A binder for this site on the cobalt-precorrin-6Y C(15)-methyltransferase of Methanospirillum has to cover nonpolar side chains on a β-sheet while accommodating the hydroxyls, amides and carboxylates around them. Burying nonpolar surface is generally favorable, but polar groups that lose their water need new partners. All structures and binding effects described here are computed, and none has been measured.

The target sequence is MNIDTPTKPPSGGPTKDEILAISLFKLNLSPCDIFADLGCGTGRISREVAPLVKQVLAVDKRAEACKWTEKEAHASGISNMSVFNDDNRTFLSTIDHLDSAFVGGSQGLEEVIDALAKLKVRSLVINAVMLETANTAVSYLKKHGMFREIIMAQISRSYSIGSGIMFKPIDPVFIICGGF

The starting design, a minibinder of 72 residues, is EVTLLPPSATSEEVEAALRKAAAEEGKDSPQARALFQQLIEALKRERDAGSEEEAEEVIEKRKKIMREFIYN

The predicted pose of the binder on its target:
Amino acid sequence: MNIDTPTKPPSGGPTKDEILAISLFKLNLSPCDIFADLGCGTGRISREVAPLVKQVLAVDKRAEACKWTEKEAHASGISNMSVFNDDNRTFLSTIDHLDSAFVGGSQGLEEVIDALAKLKVRSLVINAVMLETANTAVSYLKKHGMFREIIMAQISRSYSIGSGIMFKPIDPVFIICGGF
Amino acid sequence: EVTLLPPSATSEEVEAALRKAAAEEGKDSPQARALFQQLIEALKRERDAGSEEEAEEVIEKRKKIMREFIYN
Repeated sequence: MNIDTPTKPPSGGPTKDEILAISLFKLNLSPCDIFADLGCGTGRISREVAPLVKQVLAVDKRAEACKWTEKEAHASGISNMSVFNDDNRTFLSTIDHLDSAFVGGSQGLEEVIDALAKLKVRSLVINAVMLETANTAVSYLKKHGMFREIIMAQISRSYSIGSGIMFKPIDPVFIICGGF
Repeated sequence: EVTLLPPSATSEEVEAALRKAAAEEGKDSPQARALFQQLIEALKRERDAGSEEEAEEVIEKRKKIMREFIYN
């Protein structure tokens, strides 16, 4: 454990419950999987996946995100997670086996998809909020014969106003599914 | 509780400690897992500090460590 444990979570916020649930279902994980959380952020995906797979490889280029993820994994009693302070492309160049992956960011997405294709990943899910990001994901997955489907999830959450209930839509999330 | 080597330890020193802990306590023990994390950090520092050729050697070493301690 690092002496300089971070006191606030990394920016970007955790994945919403509904988007997480859909993403986990579509990942179709196996207990034998070696799984990568590419751009792990707060580590929420990594912590949710850890009990479902053999190993979790949590990757983020930000040192503070990595330290936060390490702290939360320890606090949760997780023993099958390893954390890597690398950009996603560099990380993927240092491994030769991967069964499943989650991608939560857009930076270098083209190279990340090319690397996942080279690794012959069985299942992957990409979450994107920008149409351009979703288009890139679909395009590159199709290029490799890895594209399965895209889901546009639109969630509205209730809130109180006076004595009544209204709904506030959250920004839609594209959930892009792929793999071999 | 776990005991780490100093932050300045080389990847070779950390690897030796990891192999000892894995042999004595199992590769999934808290001690071995902590030393594995320290080894990854040491390898990253050496990759970042080295020439392109030295970085390639570190990458190959990291792949071997991953095969031994993660995939198996």

In the starting model, binder helix 2 runs along the target strand that carries S82 and F84. Binder helix 3 lies against target L57, F84 and T94 and reaches the loop containing target D96. Each variant is compared with the reference, meaning the best design up to that point. Target residues are identified as such, and all other residues and all replacements belong to the binder.

The first variant combines Q62 and E71 in helix 3, through the replacements R62Q and Y71E, and is predicted to bind far more tightly than the starting design. R62 lies against target F84 and forms a salt bridge with target D86. Glutamine gives these up but keeps the packing and hydrogen bond with target T94. Y71 touches target I34, K54 and H97, whereas glutamate stays against target H97 and hydrogen-bonds to the backbone of target D96, despite their like charges. Elsewhere, K63 gains a salt bridge to target D96 and I70 reaches target L57, while R33 and F36 lose contacts. Helix 3 may sit better along the loop, although the effects of the replacements cannot be separated. Both are carried forward in the new reference.

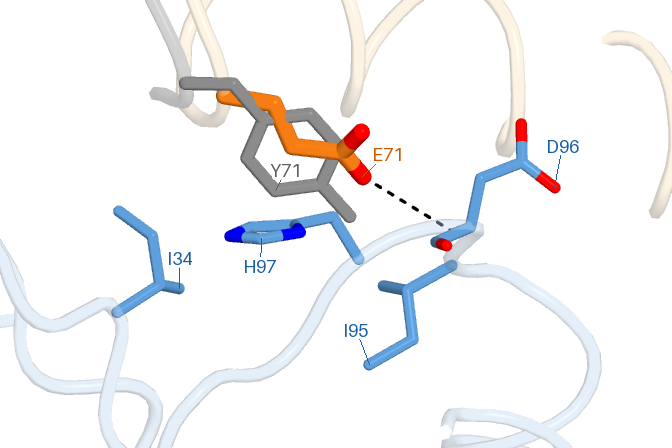
Y71E is shown beside target I34, I95, D96 and H97, with the old side chain in gray, the new one in orange and target residues in blue. These views use one predicted model apiece and draw its polar contacts as dashes; the text goes by what most predictions agree on, which may be fewer bonds.

K44E with M66H scores far below the reference. In the reference, K44 of helix 2 rests on target N85, and M66 of helix 3 fits among target L57, F84, F91 and I95. The variant cannot be placed reliably, so its contacts are unknown. A polar, rigid imidazole is probably a poor substitute for flexible methionine in that nonpolar cluster, though the charge reversal at position 44 may also contribute.

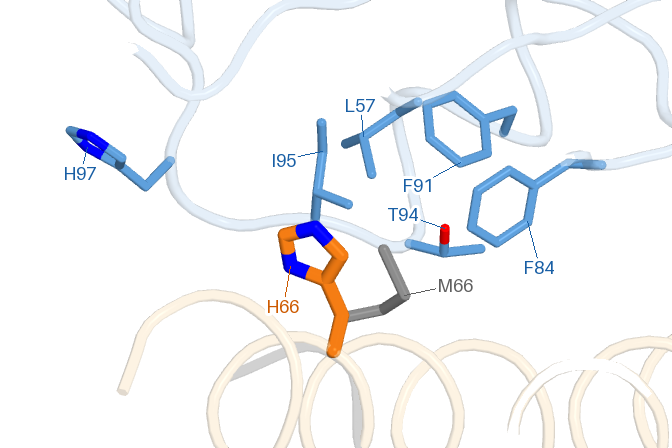
M66H is overlaid on the reference pose among target L57, F84, F91 and I95.

The combination of K44Q, Q62S and I70Y is much less likely to bind, by the model. It alters side chains that meet target N85, target T94 and, in the case of I70, target Q55 and L57. No dependable complex emerges. Serine may be too short to reach target T94, and tyrosine may be too bulky for the space that isoleucine fills against the sheet.

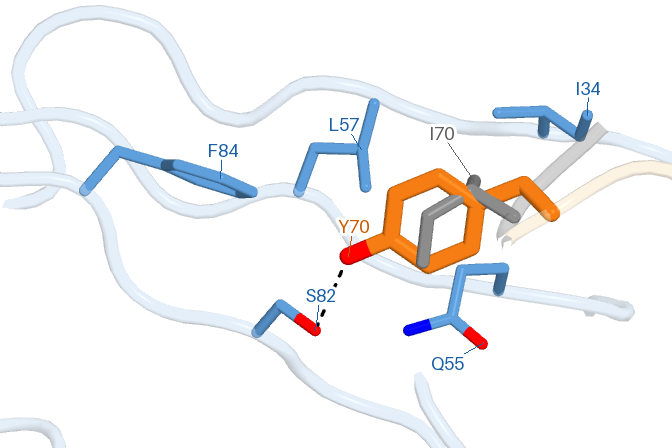
I70Y is shown with target I34, Q55, L57, S82 and F84.

Making F36R, Q37E and K44L together in helix 2 is expected to reduce affinity sharply. F36 only grazes the target in the reference, Q37 hydrogen-bonds to the backbone of target V83, and K44 contacts target N85. The variant's binding mode is uncertain. One possible cause is that glutamate, unlike glutamine, cannot donate a hydrogen bond to a backbone carbonyl.

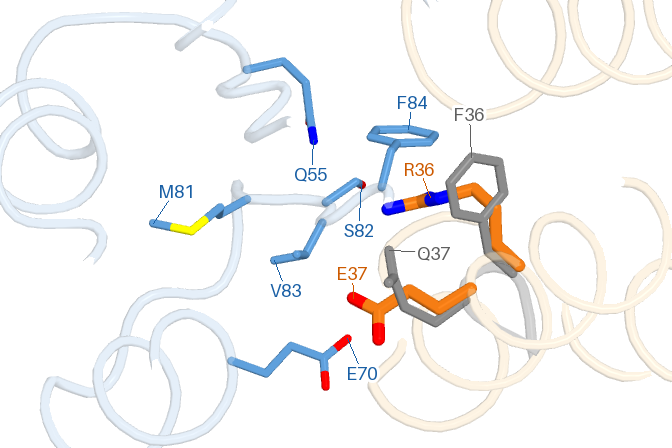
Q37E and F36R are superimposed on the reference pose near target E70, S82, V83 and F84.

A variant carrying E1S, E46D and I59L scores above the reference. Neither position 1, at the N-terminus, nor position 46, in helix 2, has a persistent target contact before or after. In helix 3, I59 lies on target T94, whereas leucine lies on target T90. R33 regains a hydrogen bond to target Q55, and F36 and Q37 settle against target S82 and V83, respectively. In exchange, R47 leaves target T90 and Q62 loses its hydrogen bond to target T94. Leucine's different branching may suit this threonine surface, but indirect effects of the other replacements are possible. This variant becomes the reference, with all three added to R62Q and Y71E.

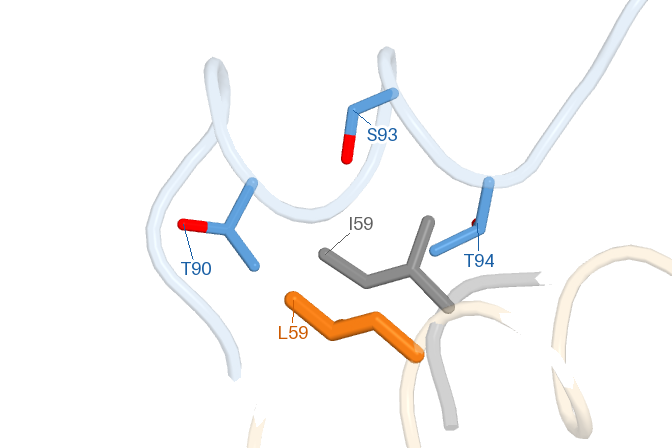
I59L is shown beside target T90, S93 and T94.

K63Y with R67H, both in helix 3, is predicted to bind far more weakly. K63 and R67 each form a salt bridge with target D96, and K63 also leans on target T94. The model finds no convincing arrangement for the variant. Tyrosine is neutral and histidine mostly so, which plausibly leaves target D96 without a countercharge next to the binder's acidic E71.

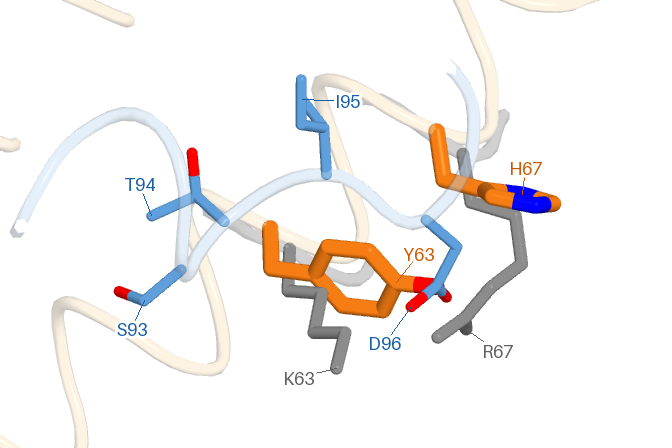
K63Y and R67H are overlaid on the reference pose beside target S93, T94, I95 and D96.

The pair F36M and L59K is inferior by the score. Methionine retains little of the contact that F36 makes with target S82, and lysine lies on target T94 instead of target T90. Hydrogen bonds appear from K44 to the backbone of target N85 and from Q62 to target T94. These gains apparently do not repay the lost packing, perhaps because surface hydrogen bonds compete with water.

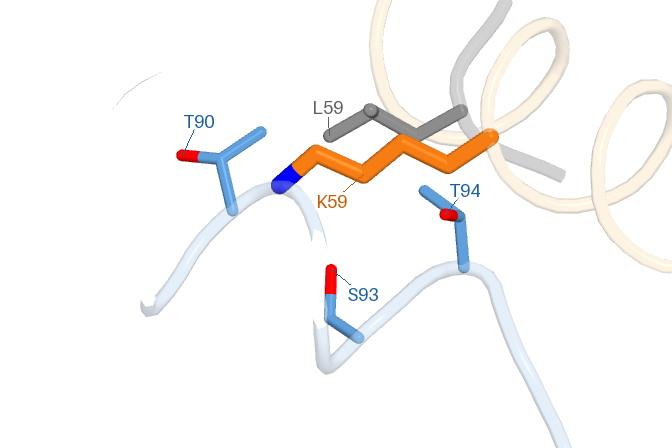
L59K is shown with target T90, S93 and T94.

F36I, L59G and R67K together score far below the reference. Positions 36 and 59 lose their hold on target S82 and T90, and the shorter lysine at 67 scarcely reaches target D96, with which arginine forms a salt bridge. Glycine also tends to destabilize helices, so the penalty may reflect a looser helix 3 as well as lost contacts.

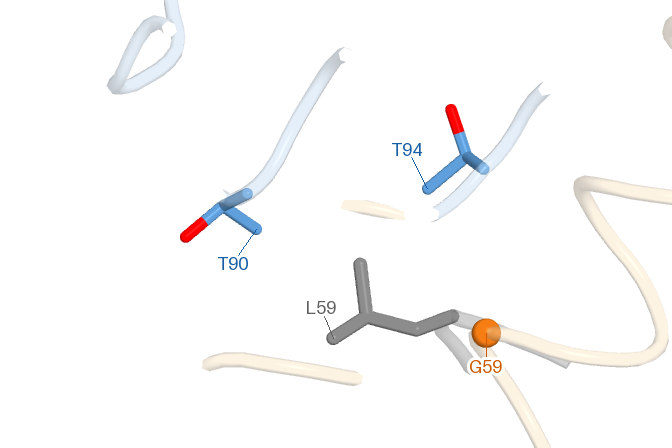
L59G is shown opposite target T90 and T94.

With E41Y, L59N and Q62E, the design is much less likely to bind, by the model. In the reference, E41 sits near the like charge of target E70, while L59 and Q62 rest on target T90 and T94. The new side chains cannot be located with confidence. Any relief of repulsion at position 41 seems to be outweighed, possibly by tyrosine's bulk, a polar asparagine at 59 or a new carboxylate in the region of target D86.

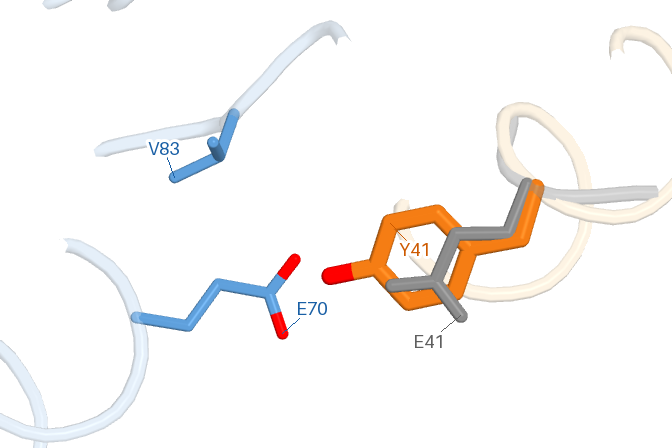
E41Y is superimposed on the reference pose near target E70 and V83.

A23K combined with E71Y, which restores the starting tyrosine, is expected to reduce affinity. Position 23, in helix 1, makes no lasting target contact in either form. Tyrosine keeps the contacts with target I95 and H97 and adds target I34, but lacks glutamate's hydrogen bond to the backbone of target D96. That bond may be worth more than the added packing, even with like charges nearby, although an indirect effect of A23K is not excluded.

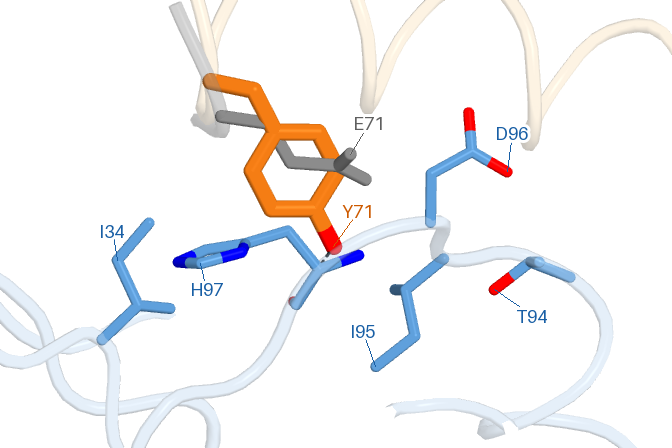
E71Y is shown with target I34, I95, D96 and H97.

The variant with R33T and M66T is predicted to bind more weakly. R33, in helix 2, hydrogen-bonds to target Q55 and S82, whereas threonine merely brushes target S79. At position 66, threonine only skims the nonpolar cluster that methionine fills, and I70 also loses target L57. Helix 3 picks up contacts through L59 and Q62, but these appear insufficient to compensate.

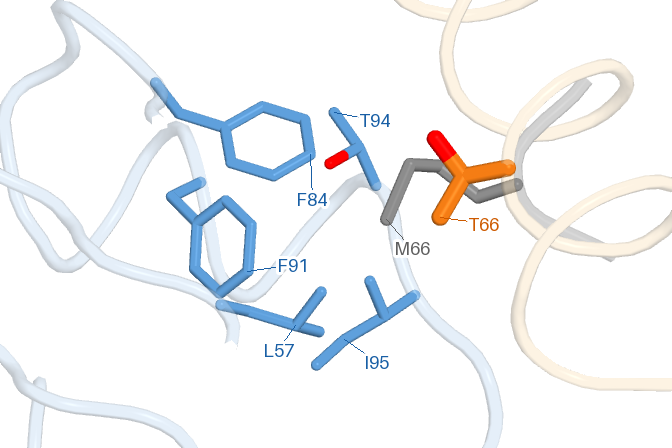
M66T is shown among target L57, F84, F91, T94 and I95.

R33V with E41T scores about level with the reference, which is retained. Valine forfeits the hydrogen bonds to target Q55 and S82, and threonine removes the negative charge near target E70 without forming a steady contact. Either both positions matter little or a loss and a gain cancel. Since R33 can be spared here, M66T is the likelier cause of the preceding variant's decline.

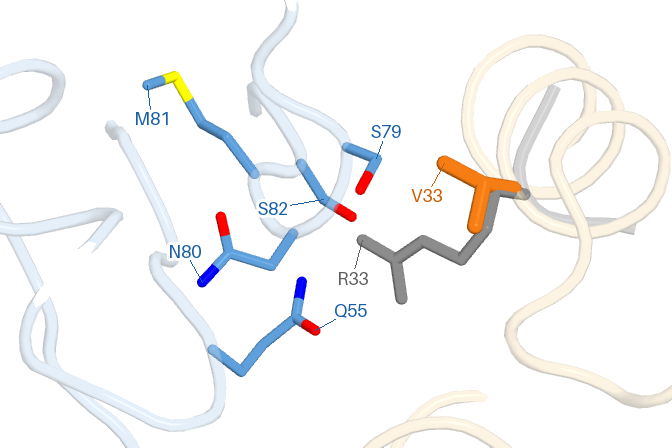
R33V is shown near target Q55, S79 and S82.

The set R47A, K63F and I70K is far inferior by the score. It removes the side chains that form salt bridges from position 47 to target D86 and from position 63 to target D96. It also puts a charge where I70 covers target I34, Q55 and L57. The variant has no well-defined position on the target, and both lost charge pairing and the cost of burying lysine are reasonable explanations.

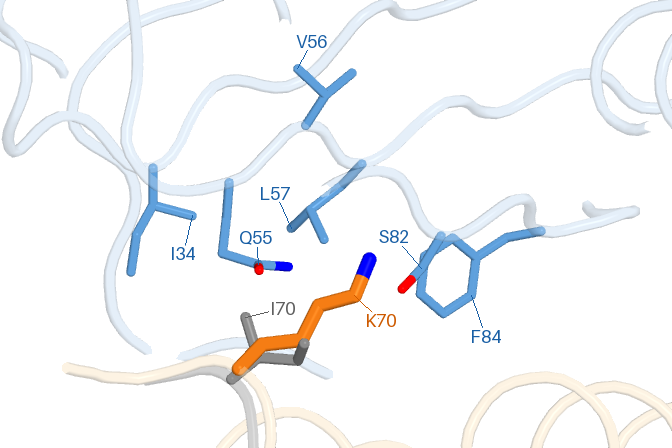
I70K is overlaid on the reference pose against target I34, Q55, L57 and F84.

F36L with E71D is expected to reduce affinity greatly. Leucine loses the contact with target S82. Aspartate, one methylene shorter than glutamate, forms a salt bridge with target K54 in place of the hydrogen bonds to the backbone of target D96 and H97. L59 and M66 also slip away from target T90 and L57, respectively. Position 71 may therefore depend more on reach than on charge, though F36L could share responsibility.

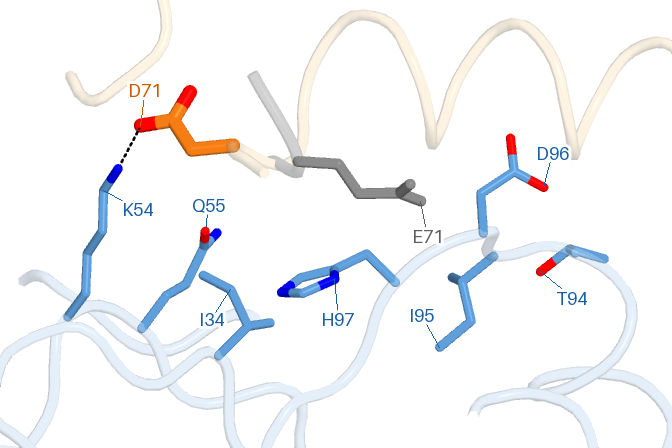
E71D is shown with target K54, I95, D96 and H97.

A variant bearing R33Y, Q37K and E71N is predicted to bind much more weakly. Tyrosine trades the hydrogen bonds of R33 for one to the backbone of target M81 and lies against target S82. Lysine pairs with target E70 but abandons the backbone of target V83, and asparagine releases the target loop, keeping only a marginal contact with target I34. As with E71D, a new salt bridge accompanies a poorer result, which suggests that the original backbone hydrogen bonds at 37 and 71 are more valuable.

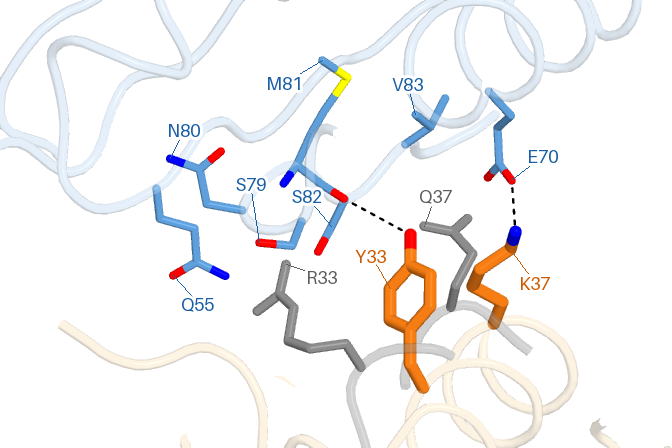
R33Y and Q37K are shown beside target E70, M81, S82 and V83.

R47E with L59Y scores far below the reference. R47, in helix 2, pairs with target D86 in the reference, and L59 rests on target T90. The model gives no trustworthy geometry for the variant. Glutamate would be expected to turn attraction to target D86 into repulsion, and tyrosine may crowd the neighboring target helix.

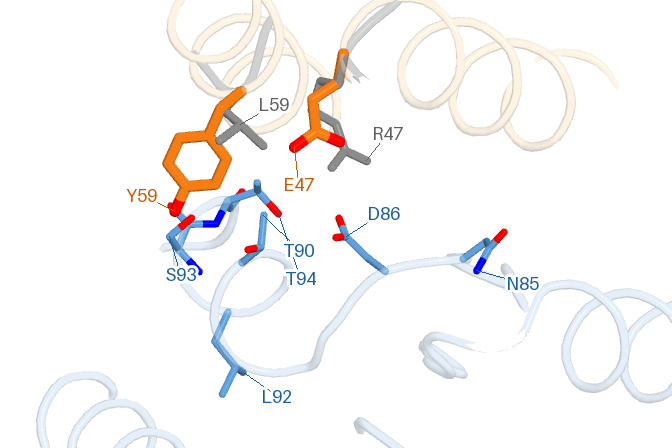
L59Y and R47E are superimposed on the reference pose near target N85, D86, T90 and T94.

The best design overall carries E1S, E46D, I59L, R62Q and Y71E. It is predicted to bind far more tightly than the starting design, and its interface is modelled with confidence.

Its sequence is SVTLLPPSATSEEVEAALRKAAAEEGKDSPQARALFQQLIEALKRDRDAGSEEEAEEVLEKQKKIMREFIEN

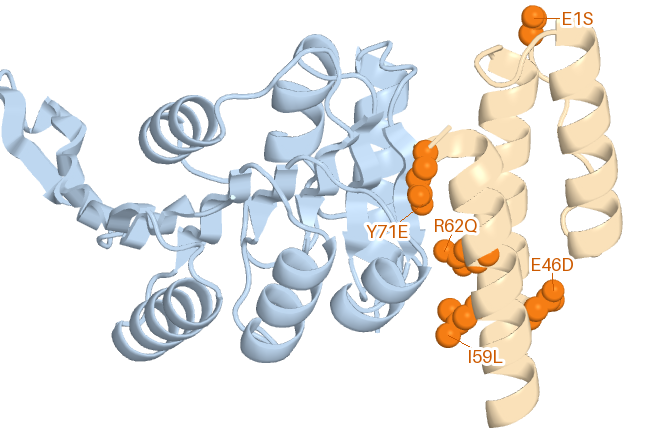
The final complex is shown with the target in pale blue, the binder in pale orange and the side chains that differ from the start as orange spheres.

The predictions favor a binder that covers the nonpolar part of the sheet with uncharged, nonaromatic side chains: M66 among target L57, F84, F91 and I95, I70 over target I34 and L57, and I40 on target F84. Beside this core they favor leucine at 59 and neutral glutamine at 62 against target T90 and T94, with F36 and K44 retained against target S82 and N85. At the rim they favor long cationic side chains, with R47 facing target D86 and both K63 and R67 facing target D96. They also favor polar groups that reach the target backbone, namely Q37 at target V83 and E71 at target D96 and H97. Positions 33 and 41 appear more tolerant, at least when changed together.

Because every variant combines replacements, each preference at a single position is an inference. On that basis, the predictions argue against polar, charged or undersized residues in the nonpolar core, against removing or reversing the positive charges opposite the target aspartates, and against glycine, polar or bulky residues at 59. They likewise disfavor shortening E71 or exchanging the backbone hydrogen bonds at 37 and 71 for peripheral salt bridges.